The target is the glycine cleavage system H protein from Penicillium malachiteum.

Target sequence: MASVARAFRPIASRALAQQPVAPIYRATPAFRFPRGTRSFSQSPLAQLKKYTESHEWIELAEGGKTAKIGITDYAAKSLGDVVFVELPEEGLEISAGEPVGAVESVKSASDVLSPVAGTVIRGNAVLEDNAKTINSSPEAEGWIAEIEVSDAAEIDALLDEAAYLETIDGEH

Starting minibinder: QYLTVEELIELFVAIFMEIRRLRRAGGGNPEYIEYLYEILRYIYIALLEASEDDEFDFYAAIRRIARRRRRRRQ

All structures here are computer models, and every effect on binding is predicted from them rather than measured.

For the Y44F design, predicted affinity stays about level with the parent, here the starting binder. The binder's Tyr44, on helix 2, hydrogen-bonds to target Asp81 and lies against both it and Val106. Phe44 keeps only Val106, and as the binder shifts, its Phe16 leaves target Val83. The hydroxyl seems dispensable, but the edit is not kept.

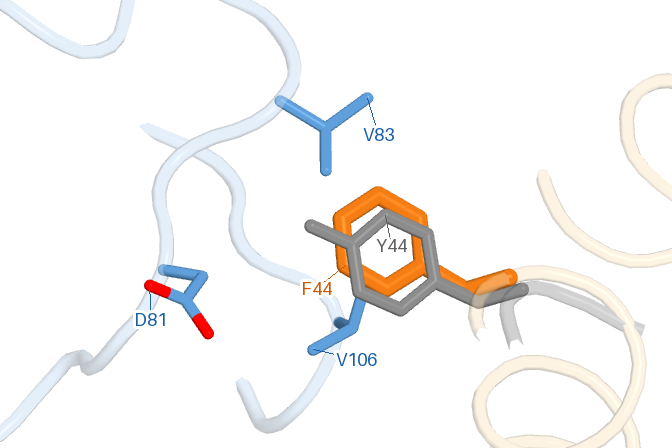
Y44F beside target Asp81, Val83 and Val106, with the old side chain gray, the new one orange and target residues blue. In every panel, a dashed line is a polar contact in that particular model; only those that persist from model to model count as bonds in the text.

I'd call Y59E, on helix 3, neutral for predicted binding. Tyr59 only grazes target Lys132, whereas Glu59, in a shifted pose, rests against it and forms a salt bridge. An exposed ion pair often barely repays the cost of shedding water, which may apply here. The parent keeps its tyrosine.

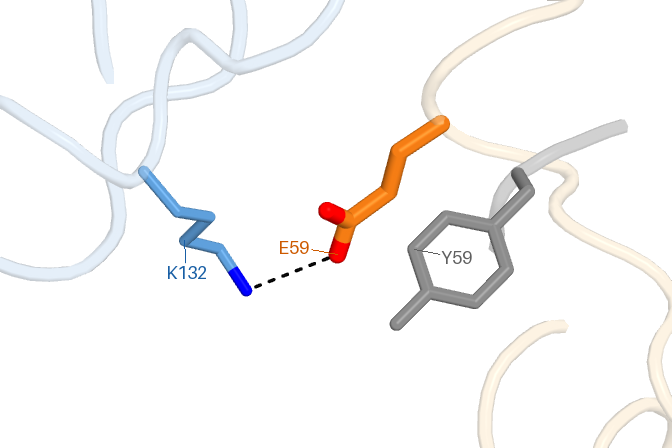
Y59E next to target Lys132.

Introduced into the parent, R20K and R23M produce a predicted loss in binding. On helix 1, Arg20 forms salt bridges with target Glu86 and Glu104 and leans on Phe84, while Arg23 touches target Ala109. The variant cannot be placed reliably. Since lysine keeps the charge, arginine's reach and broad guanidinium group may matter, though either edit could be responsible.

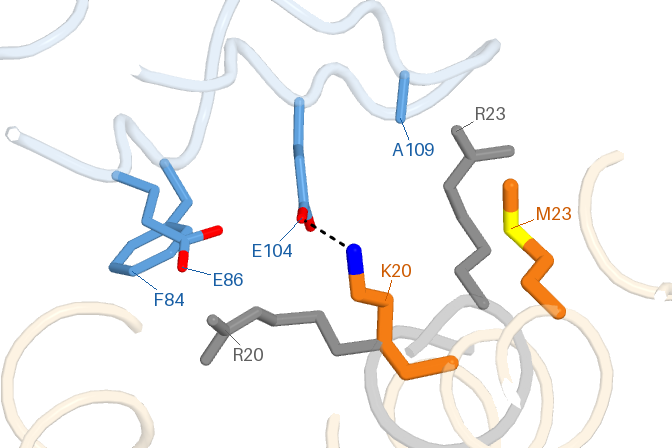
R20K and R23M with target Phe84, Glu86, Glu104 and Ala109.

Once R69K is introduced, the modelled interaction persists at about the same strength. The pose moves, but neither side chain at this helix 3 position holds a contact with the target, and the parent stands.

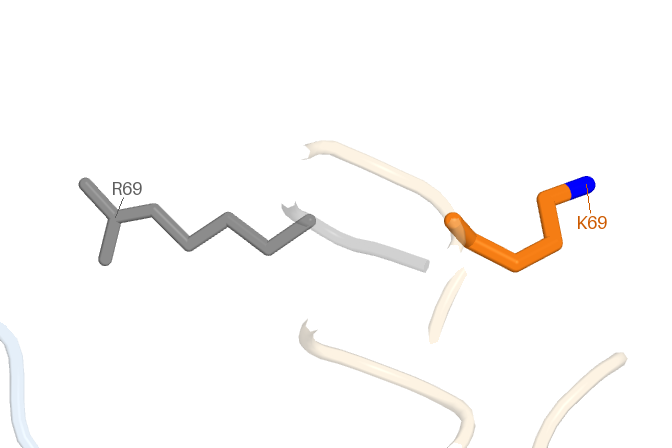
R69K, with no target residue near enough to draw.

Given R20T, Y37N and R41V, the design is expected to fall short of the parent in binding. Besides Arg20 and its salt bridges, it gives up Tyr37 and Arg41 on helix 2. Both touch target Val106, and the tyrosine also covers Lys107 and Ser108 and hydrogen-bonds to the Ala109 backbone. No dependable pose emerges; the shorter replacements probably cannot reach as much of this surface.

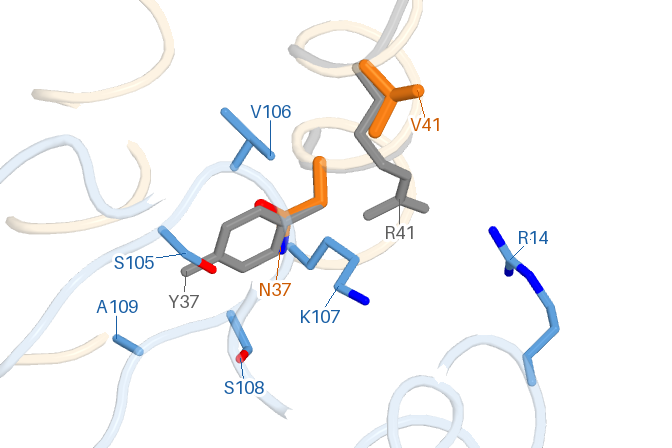
Y37N and R41V, overlaid on the parent's pose, along target Ser105 to Ala109.

For the design with G27N, R63T and A66I, predicted affinity rises sharply. None of the old residues has a lasting target contact, nor does Asn27 in its loop. On helix 3, however, Ile66 now sits against target Phe84, and Thr63 brushes target Val83, Glu128, Asp129 and Ala131.

Their neighbours on that helix join in: Tyr59 hydrogen-bonds to the target's Val82 backbone, Arg67 meets target Glu128, and Arg70 reaches target Phe84, which binder Arg20 leaves. I suspect that a smaller residue at 63 and a larger hydrophobic one at 66 let helix 3 settle onto the target, although no edit is tested alone. This design becomes the parent.

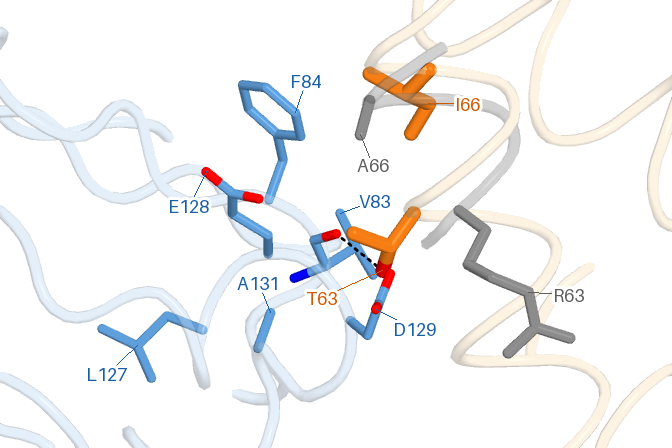
R63T and A66I among target Val83, Phe84, Leu127, Glu128, Asp129 and Ala131.

N29D I'd call neutral for computed binding. This binder loop position has no steady partner on the target as either asparagine or aspartate, and the edit is dropped.

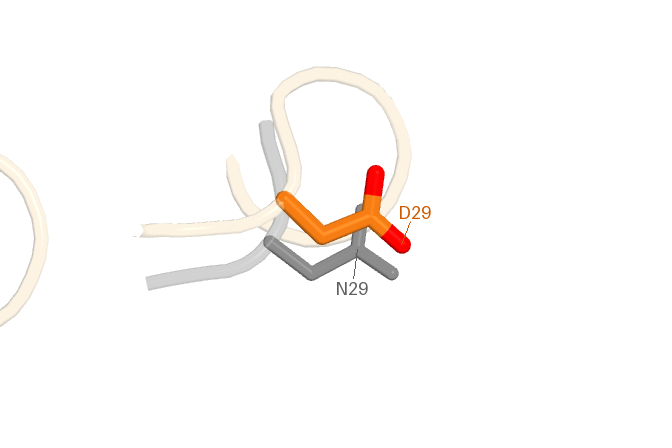
N29D, with no target residue within drawing range.

Placed in the parent, Y44L produces a loss in predicted binding. Leu44 cannot make the tyrosine's hydrogen bond to target Asp81 and only skims Asp81 and Val106. Binder Tyr59 also switches its hydrogen bond from the target's Val82 backbone to Asp81. Since phenylalanine is tolerated in the starting binder, the missing ring is a likelier cause than the missing hydroxyl.

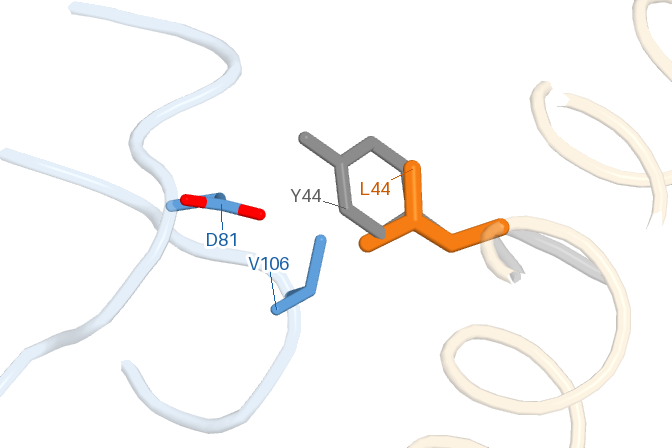
Y44L facing target Asp81 and Val106.

Once F12Y and Y59K are introduced, the modelled interaction weakens greatly. In the parent, Phe12 on helix 1 rests on target Val83 and Val106, while Tyr59 bonds to the target's Val82 backbone and lies against Val82, Val83 and Lys132. The variant has no convincing pose. A hydroxyl may be unwelcome among the valines, and a lysine may be repelled by target Lys132. The earlier tolerance of Y59E is a poor guide, as it predates these contacts of Tyr59.

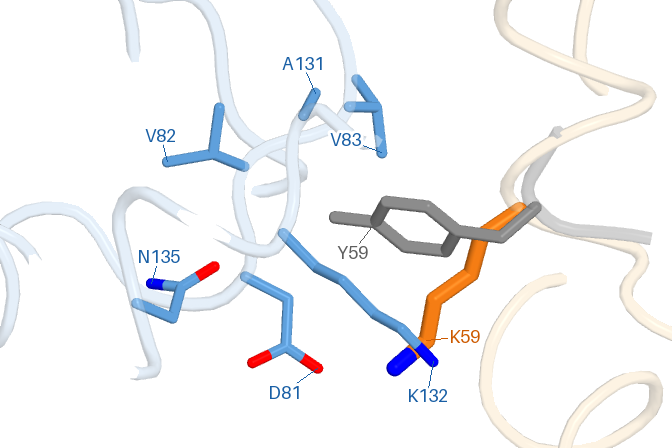
Y59K, overlaid on the parent's pose, near target Val82, Val83, Lys132 and Asn135.

Given Y37R and R67K, the design is expected to bind far less well than the parent. Where Tyr37 spans target Val106, Lys107 and Ser108, Arg37 retains only Ser108. Arg67 lies on target Glu128, hydrogen-bonds to its backbone and pairs with Asp129, whereas Lys67 just forms a salt bridge with Glu128. Both sites lose contacts, so both may share the blame.

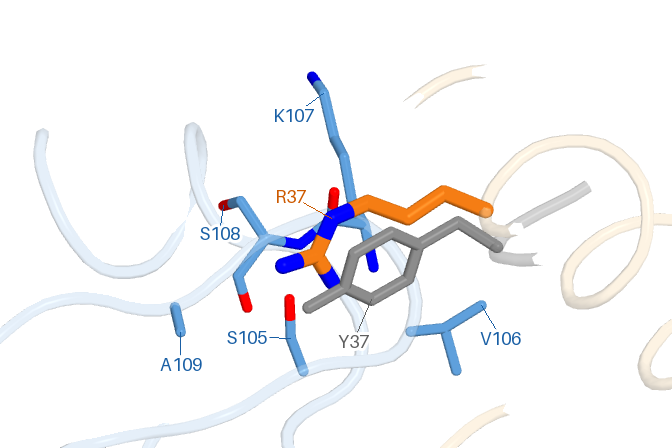
Y37R alongside target Ser105 to Ala109.

For the design with R23V, R41M and Y44R, predicted affinity falls steeply. The parent's Arg23 touches target Ala109, its Arg41 contacts target Val106 and hydrogen-bonds to that residue's backbone, and its Tyr44 engages target Asp81 and Val106. The new placement is too uncertain to read. Losing the ring at 44 would fit the leucine result, but the other edits may cost something too.

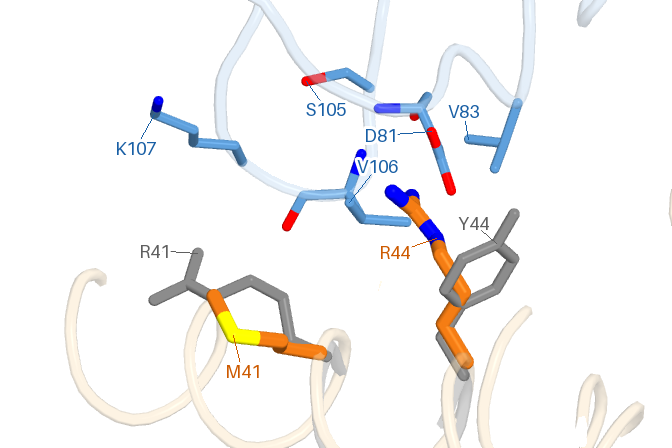
Y44R and R41M, overlaid on the parent's pose, near target Asp81, Val83, Val106 and Lys107.

I'd call A60S with R73K, both on helix 3, neutral for predicted binding. Unlike the alanine, Ser60 reaches the target, hydrogen-bonding to the Asp129 backbone, while position 73 stays uninvolved. Binder Thr63 gains contact with target Phe84, but binder Arg67 no longer lies against target Glu128. These changes may cancel, and neither edit is kept.

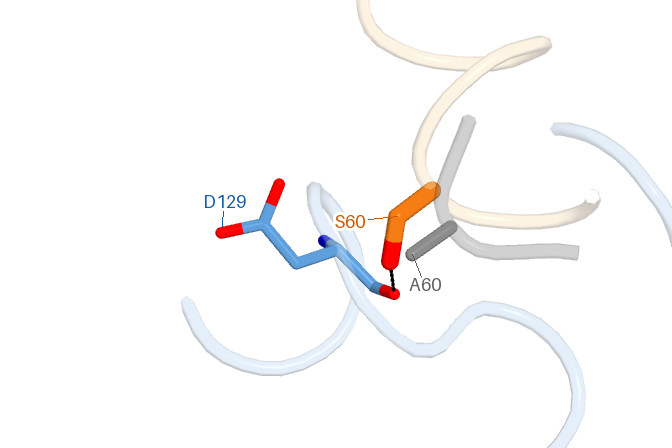
A60S beside target Asp129.

Introduced into the parent, R41E produces a predicted gain in binding. Glu41 gives up the arginine's contact and backbone hydrogen bond with target Val106 and settles against Lys107. The binder shifts, and its Tyr59 gains a hydrogen bond to the target's Lys132 backbone. A negative charge plausibly suits the neighbourhood of Lys107 better than a positive one, though no salt bridge appears. This is the new parent.

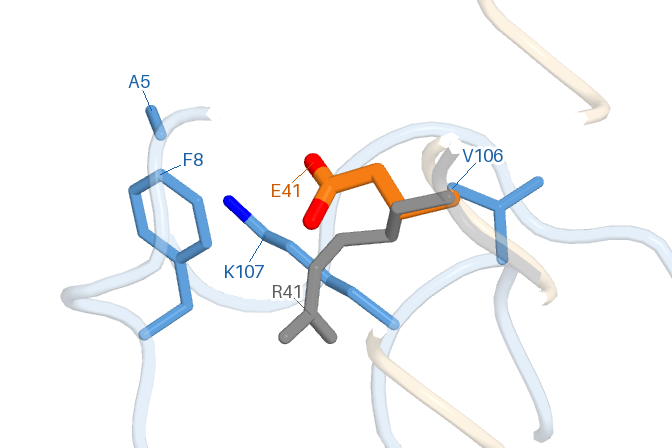
R41E with target Ala5, Phe8, Val106 and Lys107.

With L40V and E41F in place on helix 2, the computed interaction weakens severely. Val40 still touches target Val106, as Leu40 does, but Phe41 loses target Lys107 and scarcely reaches Val106. In the altered pose, binder Tyr59 loses its bond to target Lys132, and binder Thr63 comes off target Val83. Removing the glutamate is a likely cost, though shortening residue 40 may contribute.

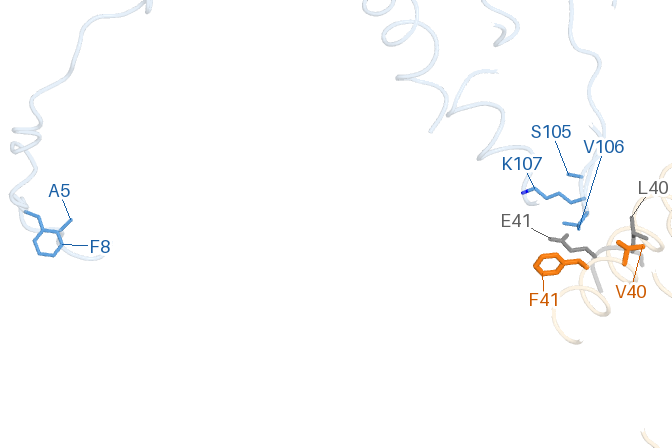
E41F and L40V with target Ala5, Phe8 and Ser105 to Lys107.

Given Y44F and R70V, the design is expected to surpass the parent in binding. Phe44 loses the hydrogen bond to target Asp81 but stays against Asp81 and Val106, and on helix 3 Val70 takes over the arginine's contact with target Phe84. As the binder resettles, its Glu41 gains target Val106, its Tyr59 trades the bond to target Lys132 for contact with Val82, and its Thr63 swaps packing against target Val83 for a backbone hydrogen bond.

Valine may suit the hydrophobic Phe84 better, and the neutral result for Y44F alone points that way. That result comes from a different parent, however, so the credit stays with the pair. Both edits are carried forward.

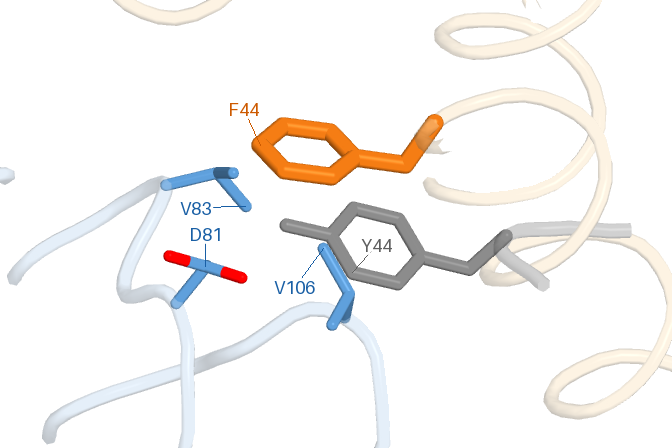
Y44F with target Asp81, Val83 and Val106.

For the design with F12M and D57N, predicted affinity falls. Met12 holds neither of the phenylalanine's contacts with target Val83 and Val106, and Asn57, in a binder loop, loses the aspartate's glancing touch on target Lys132. The pose changes and binder Phe44 picks up target Val83, apparently without compensating. Losing the ring at 12 looks the larger cost, though it is not isolated.

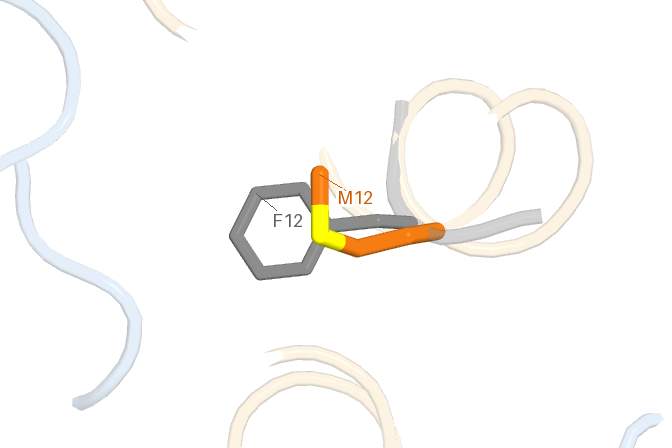
F12M, with no target residue close enough to show.

The best design overall is the one made by Y44F and R70V, which also inherits G27N, R41E, R63T and A66I. It is predicted to bind far better than the starting binder, and its interface is modelled with confidence.

Final sequence: QYLTVEELIELFVAIFMEIRRLRRAGNGNPEYIEYLYEILEYIFIALLEASEDDEFDFYAAITRIIRRRVRRRQ

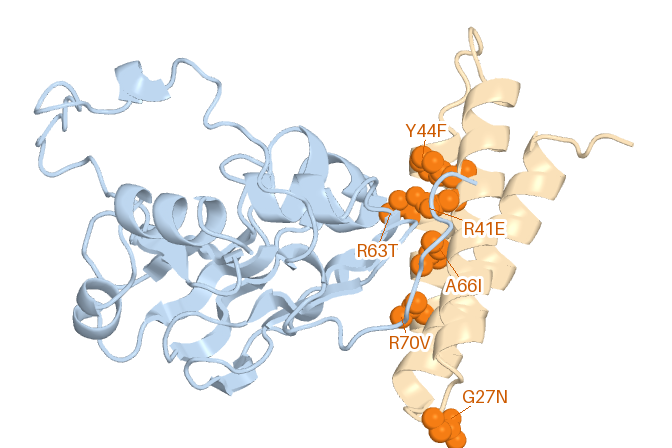
The final complex, with the target pale blue, the binder pale orange and side chains that differ from the start as orange spheres.

The predictions favor a binder that covers the target's Val83, Phe84 and Val106 with hydrophobic side chains: aromatic rings at binder positions 12, 16, 37 and 44, and aliphatic groups at 40, 66 and 70. Position 44 appears to need its ring but not a hydroxyl. On helix 3, Tyr59 and the small Thr63 add hydrogen bonds to the target backbone at Val82 and Val83.

Around that patch, the predictions favor complementary charge. Binder arginines at 20, 23 and 24 face target Glu86 and Glu104, those at 67 and 71 face target Glu128 and Asp129, and glutamate at 41 sits by target Lys107. They argue against leucine at 44 and, less cleanly because the edits come in groups, against replacing the binder's Phe12 or Tyr37, shortening its Arg20 or Arg67, or placing lysine at 59 or phenylalanine at 41. Conservative edits away from the interface, as at binder positions 29 and 69, bring no predicted benefit.